Student: A phenylalanine on a strand of thioredoxin is the lone aromatic residue in the site we are considering. The target sequence is: MATIDVTEENFEQTVTSEGITLVDAWADWCGPCKRFAPVYEKASEEHTDATFAKLDTEANQGLASALEIQSIPTLMIFRDGILVFREAGALPPAALEDLLKQVKDLDMAEVRRQVEEQNAQQA

The binder is a nanobody that starts as: QLQLVESGGGLVQAGGSLRLSCTASGSIGSAGWFRQGPGKEREFVAYIISSTGSTYYADSVKGRFTISRDNAKNTLYLQMNSLKSEDTAVYYCAALVVTSSFLRYVWGKGTRVTVSS

The predicted pose of the binder on its target:
């Protein structure tokens, strides 16, 4: 299975969907990004219950700036529209697999409760 | 706040051995070692999965380095044998933890390893 590309036009729709969505922010000039790409692609073929998106930061500089991406690769993971993981740097295959298991095991009722509490305090 | 403190770095001659330790202030999940050499990007060294105990290594260190952990002491180890000058780097431990219902890696401050020829 293949990864999908995200741009300013489809980013919000893609990452706010139900389920798990990953975003790999990358660029052609980035050596570590190129080494991570096959790891990410293989995971996308093995985890068909999740959406694996790629964000070309050179082609989408406005979006990359809005997301405050300061180094690449950067991996973001959303679950049910909530950002639950964000780190710069490439992950080896075993770490990516472990991370996905941990995302699937998150207590989303508690995550949602904490997000709602934080929003109420800021309103 | 979970904190990770590396130790065991130092100066060693090529062909020698060192054991790095990473002591956590509390329970840690899956964890690993990363390193950054002079003028280089940070790179993966070794990783251990908490639920299975499975270990993984970068090709450049396979057969020479061994990651292990002691859960009773909240400590992660990296046994480094047959050291080469290319292994000169600052070594960081990192552990995957849930923080306020979010996942993140917590990183140590690093310990320097210098391999002289």
């Amino acid at each position: 299975m293949a990864t999908i590309d995200v741009t300013e036009e489809n980013f919000e729709q893609t990452v706010t969907s139900e389920g798990i969505t990953l975003v790999d922010a990358w660029a052609d000039w980035c050596g570590p990004c190129k080494r991570f790409a096959p790891v990410y692609e293989k995971a996308s073929e093995e985890h068909t219950d999740a959406t694996f998106a790629k964000l070309d930061t050179e082609a989408n500089q406005g979006l990359a700036s809005a997301l405050e991406i300061q180094s690449i690769p950067t991996l973001m993971i959303f679950r049910d529209g909530i950002l639950v993981f964000r780190e710069a740097g490439a992950l080896p295959p075993a770490a990516l697999e472990d991370l996905l298991k941990q995302v699937k095991d998150l207590d989303m009722a508690e995550v949602r409760r904490q997000v709602e509490e934080q929003n109420a305090q800021q309103a | 706040q979970l904190q990770l403190v590396e130790s065991g770095g130092g100066l060693v001659q090529a062909g020698g051995s060192l054991r790095l330790s990473c002591t956590a202030s509390g329970s840690i999940g899956s964890a690993g070692w990363f390193r950054q050499g002079p003028g280089k990007e940070r790179e993966f060294v070794a990783y251990i999965i908490s639920s299975t105990g499975s270990t993984y290594y970068a090709d450049s260190v396979k057969g020479r380095f061994t990651i292990s952990r002691d859960n009773a002491k909240n400590t992660l180890y990296l046994q480094m044998n047959s050291l080469k000058s290319e292994d000169t780097a600052v070594y960081y431990c990192a552990a995957l933890v849930v923080t306020s219902s979010f996942l993140r890696y917590v990183w140590g401050k690093g310990t320097r390893v210098t391999v002289s020829s």

How should I read the effects of its mutations?

Tutor: Nothing here is measured: the structures are computed, and each effect on binding reflects a prediction model's judgement of the interface. Each round is compared with the parent, the best design so far. Numbering runs sequentially along each chain, without an antibody scheme.

Student: The first round is L103M, in the binder's CDR3 loop. What does the leucine touch, and what happens?

Tutor: The starting design cannot be placed reliably, so its contacts are unknown. The predicted effect is positive, and L103M is kept. M103 forms a backbone-to-backbone hydrogen bond with target V84 and nestles against target F85, L99, Q102 and V103. A flexible, unbranched chain probably suits this largely hydrophobic patch between strand and helix.

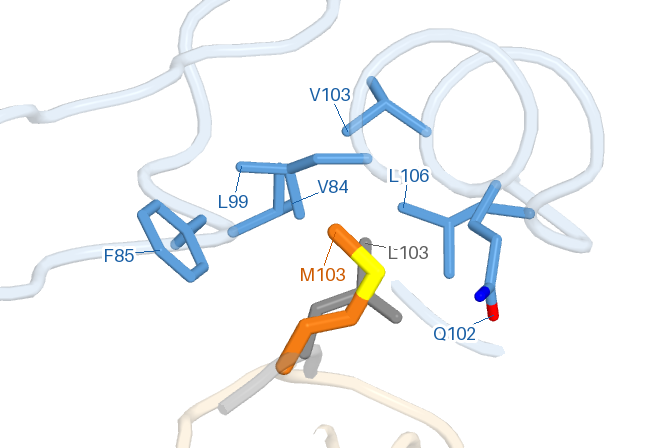
Binder L103M near target V84, F85 and L99, with the old side chain gray, the new one orange and target residues blue. Here and below, any dashes link polar atoms that lie close in one sampled model; the text counts only contacts that most of the models share.

Student: What about I49E? Binder I49 rests against D98 on a target helix.

Tutor: This has a positive predicted effect and joins the parent. E49 forms a salt bridge with target K101, which seems to outweigh remaining beside the negative D98. Binder Y47 also gains contact with target A94.

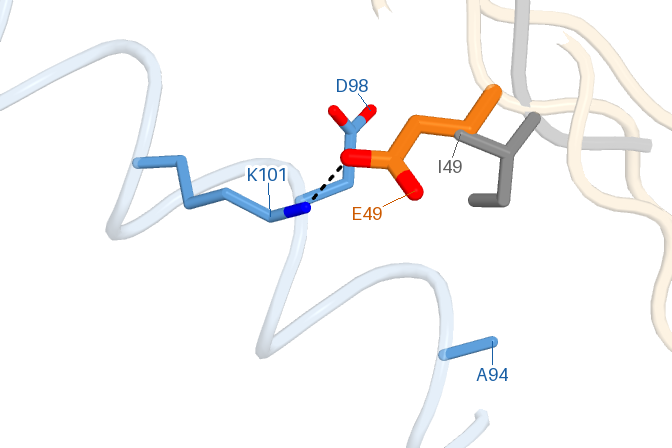
Binder I49E with target A94, D98 and K101.

Student: M103T replaces the methionine lying against target F85 and L99. How does it fare?

Tutor: The predicted effect is strongly negative. The binder has no dependable placement, perhaps because threonine is too short and polar to fill that patch.

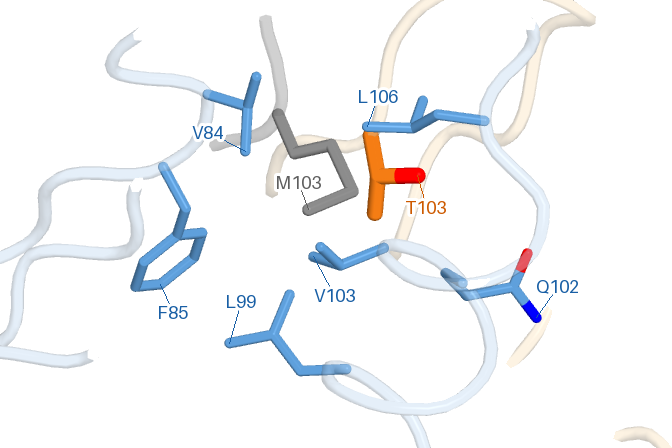
Binder M103T with target V84, F85 and L99.

Student: Binder Y47 touches target A94 and A95, and both packs against and hydrogen-bonds to target D98. What does Y47I do?

Tutor: It has a large negative predicted effect, leaving the docking uncertain. Isoleucine offers neither a flat ring to lay on the helix nor a hydroxyl for the aspartate, and either loss could matter.

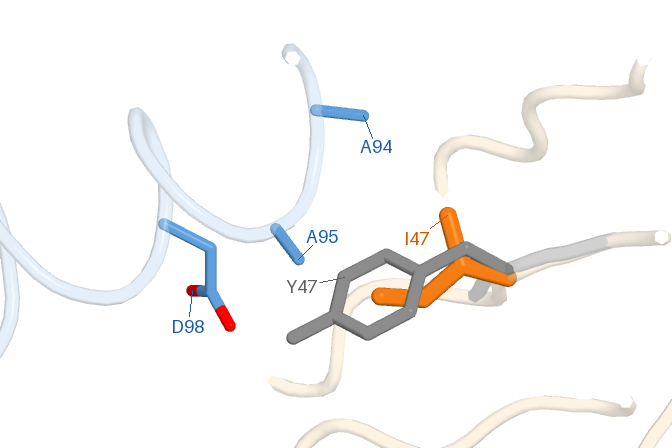
Binder Y47I, overlaid on the parent's pose, with target A94, A95 and D98.

Student: E49K/M103L changes both the partner of target K101 and the methionine beside target F85. What follows?

Tutor: Together their predicted effect is strongly negative, with no trustworthy pose. Lysine could pair with target D98 but repel K101, while leucine undoes the first round's mutation. Their shares of the loss cannot be separated.

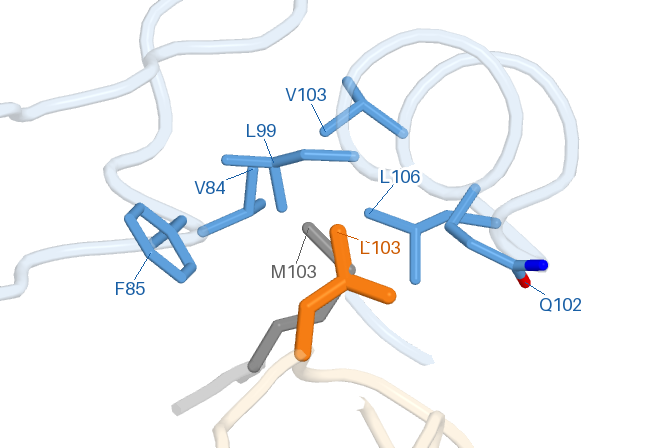
Binder M103L with target F85, L99 and V103.

Student: And Y56L/M103W? Binder Y56 leans on target A94, while M103 occupies the hydrophobic patch.

Tutor: The predicted effect is sharply negative, and no reliable complex emerges. Tryptophan may be too bulky for the space methionine fills, although Y56L could also contribute.

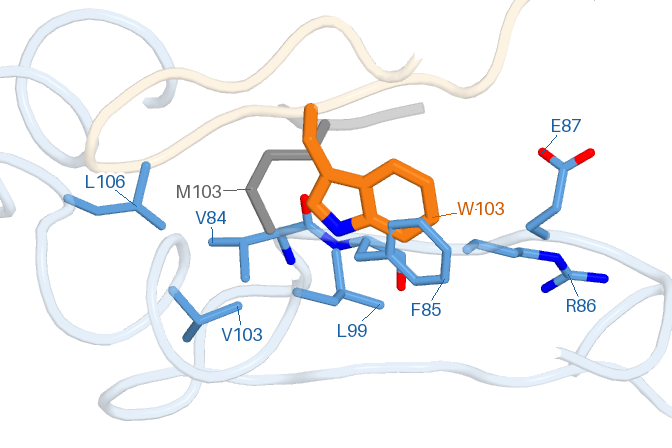
Binder M103W, overlaid on the parent's pose, with target F85, E87 and L99.

Student: Binder L96, at the base of CDR3, contacts target L99. What comes of L96I?

Tutor: A large negative predicted effect. The binder's position becomes uncertain even though the two side chains are the same size. Isoleucine branches closer to the backbone, which may spoil the fit or shift the loop.

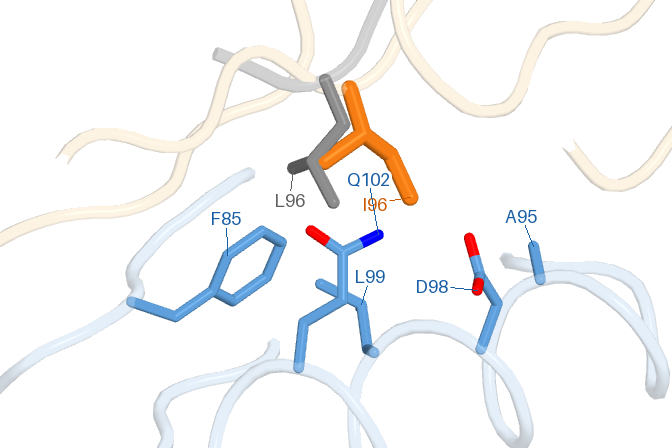
Binder L96I with target F85, A95 and L99.

Student: E49F puts an aromatic ring where the glutamate meets target D98 and K101. What is the result?

Tutor: The predicted effect is strongly negative, without a credible pose. Phenylalanine cannot form the salt bridge, and this charged stretch of helix probably offers little to a bulky hydrophobic group.

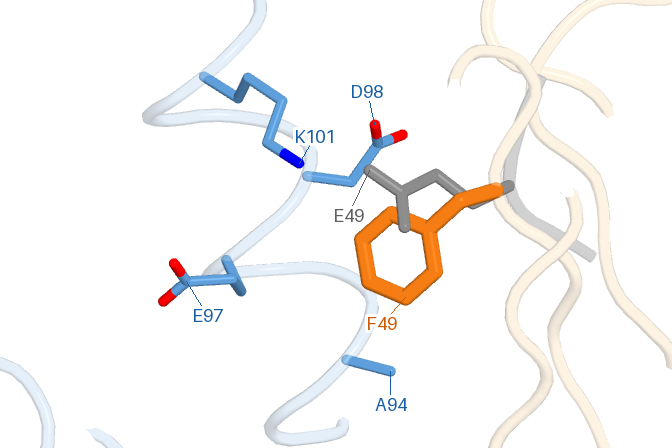
Binder E49F with target E97, D98 and K101.

Student: How about Y56H, at the tyrosine touching target A94?

Tutor: The predicted effect is neutral, so the parent retains Y56. Histidine also rests on target A94, suggesting that either ring can supply this contact.

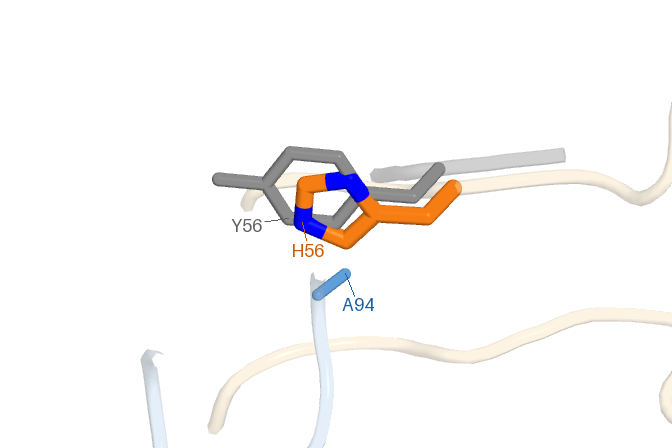
Binder Y56H with target A94.

Student: Binder F102 lies along the target strand, against L83, V84, F85 and R86. What happens with F102G?

Tutor: Its predicted effect is positive, and it is carried forward. G102 only grazes target V84, L106 and V111. Binder Y47 also loses its packing with target A94, as does binder S101 with target Q114. The contacts don't explain the gain; possibly glycine relieves crowding or lets the loop bend more comfortably.

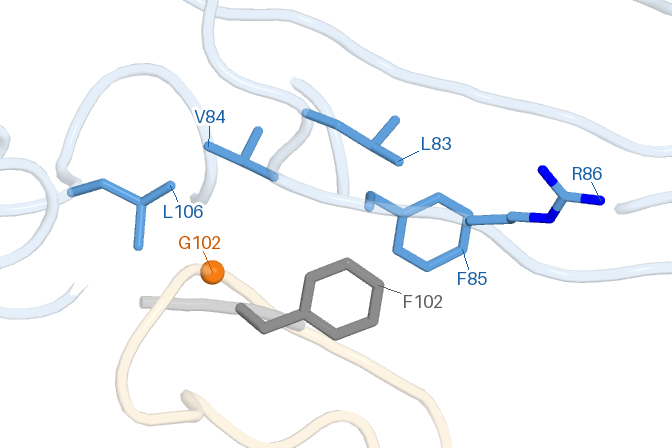
Binder F102G with target L83, V84, F85 and R86.

Student: Binder S101 now just brushes target L83, V84, V111 and V115. What does S101F bring?

Tutor: Essentially no predicted change, so serine stays. The ring settles against target Q114, V115 and Q118, but binder S51 loses a hydrogen bond to target K101. Those changes may offset each other.

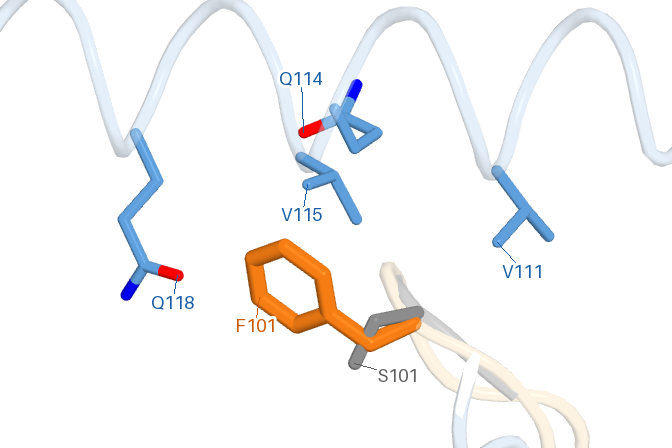
Binder S101F with target Q114, V115 and Q118.

Student: S100H/G102V alters the serine against target Q114 and the glycine near target V84. How does that go?

Tutor: The pair has a strongly negative predicted effect. H100 only skims target Q114 and Q118, while V102 contacts target F85. Binder S101 gains a backbone hydrogen bond to target Q114, and binder S51 loses its bond to target K101. Valine may restrict the loop, or histidine may fit poorly; this round cannot tell which.

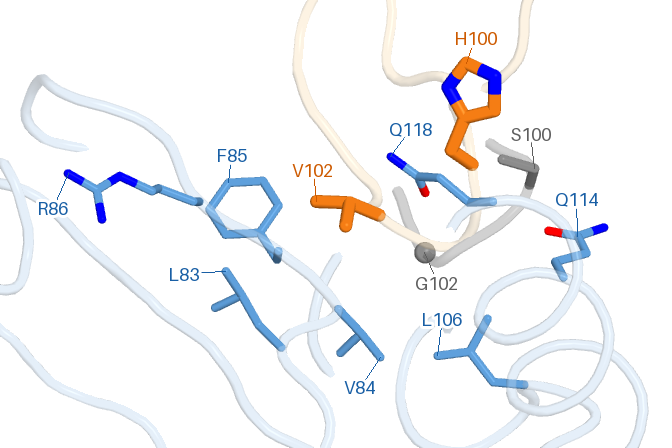
Binder S100H/G102V with target V84, F85, Q114 and Q118.

Student: Binder Y105 sits against target F85, E87 and L91. What about Y105I?

Tutor: Here the predicted effect is positive, and I105 enters the parent. It still contacts target F85 and E87, gives up L91, and adds a backbone hydrogen bond to E87. Binder Y47 regains target A94, while binder S30, S51 and W107 lose hydrogen bonds to target Q102, K101 and E87, respectively. Isoleucine favors an extended backbone, which may help the loop align with the target strand.

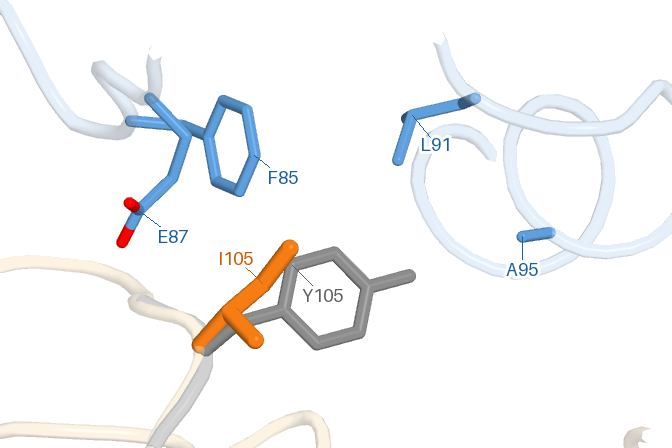
Binder Y105I with target F85, E87 and L91.

Student: Then comes S101T/R104K. Binder S101 has only glancing contacts, including target V111 and V115, and binder R104 is just within reach of target F85 and E87.

Tutor: The predicted effect is positive, and both mutations are kept. T101 now packs against target Q114 and V115, whereas K104 remains as peripheral as the arginine. Threonine's extra methyl group may improve the fit against that helix, but this round alone cannot assign credit.

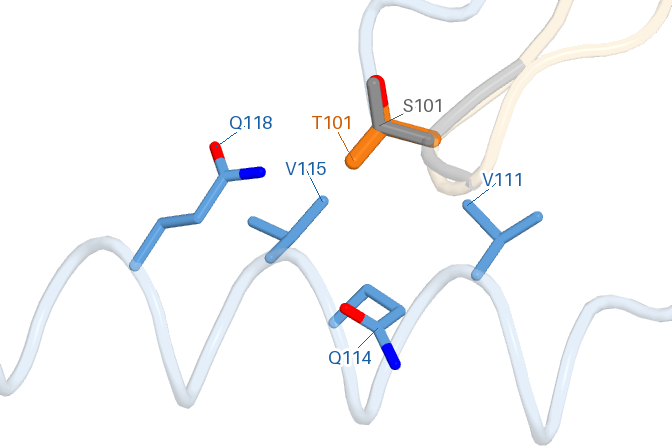
Binder S101T with target V111, Q114 and V115.

Student: K104R restores arginine where the lysine lightly touches target F85 and E87. Does it matter?

Tutor: The predicted effect is about neutral, and K104 stays. Arginine makes the same faint contacts, which points to S101T as the likely source of the previous gain. Since phenylalanine at binder position 101 reaches the same helix without benefit, a compact side chain may suit it better.

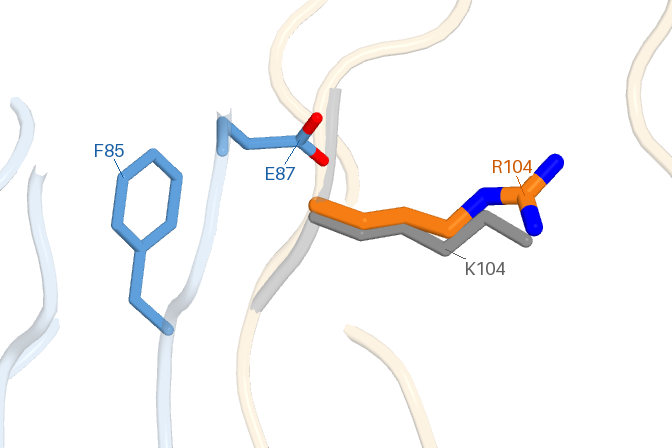
Binder K104R with target F85 and E87.

Student: Y47N puts an amide in place of the ring that meets target A94, A95 and D98. What is predicted?

Tutor: A strongly negative effect, with the binder no longer reliably placed. Asparagine can form hydrogen bonds, but probably lacks the reach and packing surface. Taken with Y47I, this suggests that neither polarity nor hydrophobicity alone replaces tyrosine.

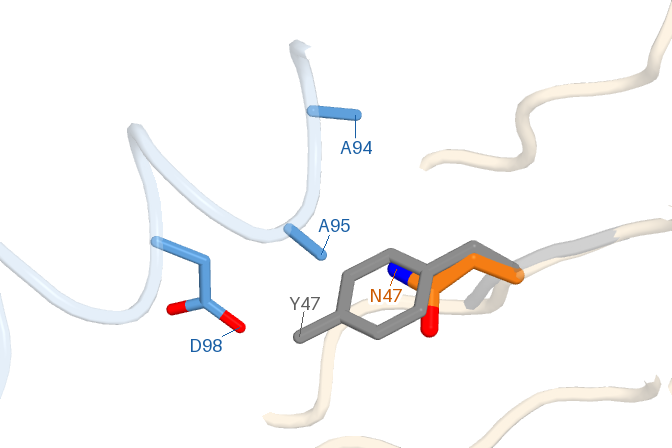
Binder Y47N, overlaid on the parent's pose, with target A94, A95 and D98.

Student: What does S100I do to the serine resting on target Q114?

Tutor: The predicted effect is negative, so S100 remains. Isoleucine still contacts target Q114, and binder S51 recovers its hydrogen bond to target K101, so the contacts leave the loss unexplained. This part of the loop may prefer a small polar residue.

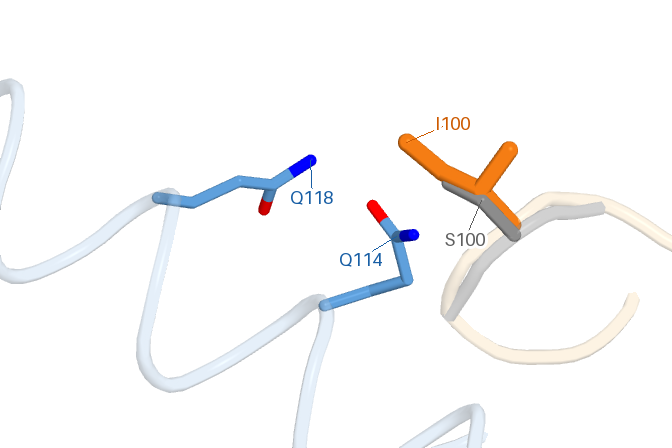
Binder S100I with target Q114 and Q118.

Student: Which design comes out best overall?

Tutor: The one carrying I49E/S101T/F102G/L103M/R104K/Y105I. Relative to the start, the predicted effect is strongly positive, and the interface is modelled with confidence. Its sequence is: QLQLVESGGGLVQAGGSLRLSCTASGSIGSAGWFRQGPGKEREFVAYIESSTGSTYYADSVKGRFTISRDNAKNTLYLQMNSLKSEDTAVYYCAALVVTSTGMKIVWGKGTRVTVSS

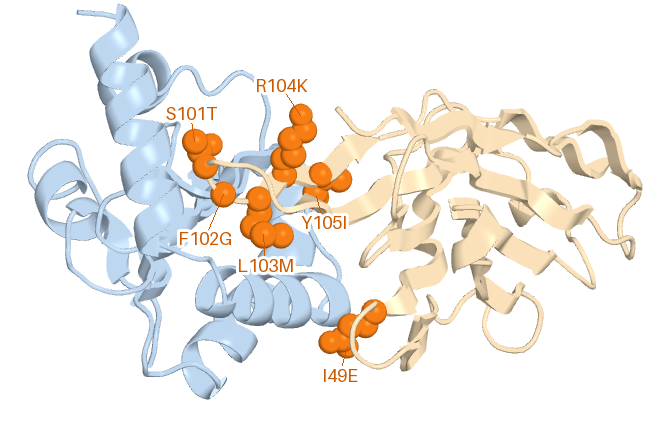
The final complex, with the target pale blue, the binder pale orange and side chains that differ from the start as orange spheres.

Student: So what does this target want from a binder?

Tutor: The predictions favor a CDR3 that hydrogen-bonds through its backbone to the target strand at V84 and E87. Binder position 103 does best with flexible, hydrophobic methionine, which in the final design lies against target L99, Q102 and L106. Binder I105 covers target F85, and binder L96 meets target L99. Small residues are favored earlier in the loop: serine at 100, threonine at 101 and glycine at 102.

Along the target helix bearing D98 and K101, they favor binder Y47 for its ring and hydroxyl, and binder E49 for its salt bridge. Binder positions 56 and 104 tolerate the similar side chains tried. Other modelled contacts remain untested by mutation: binder F34 and F44 against target P92, binder E41 paired with target R35, and binder S30 hydrogen-bonded to target D98.

On the binder, the predictions argue against removing the tyrosine at 47, giving up the negative charge at 49, placing isoleucine at 96 or 100, or putting a short polar residue at 103. They also give no general reward for bulk: here, a smaller side chain can be favored even when it touches less of the target.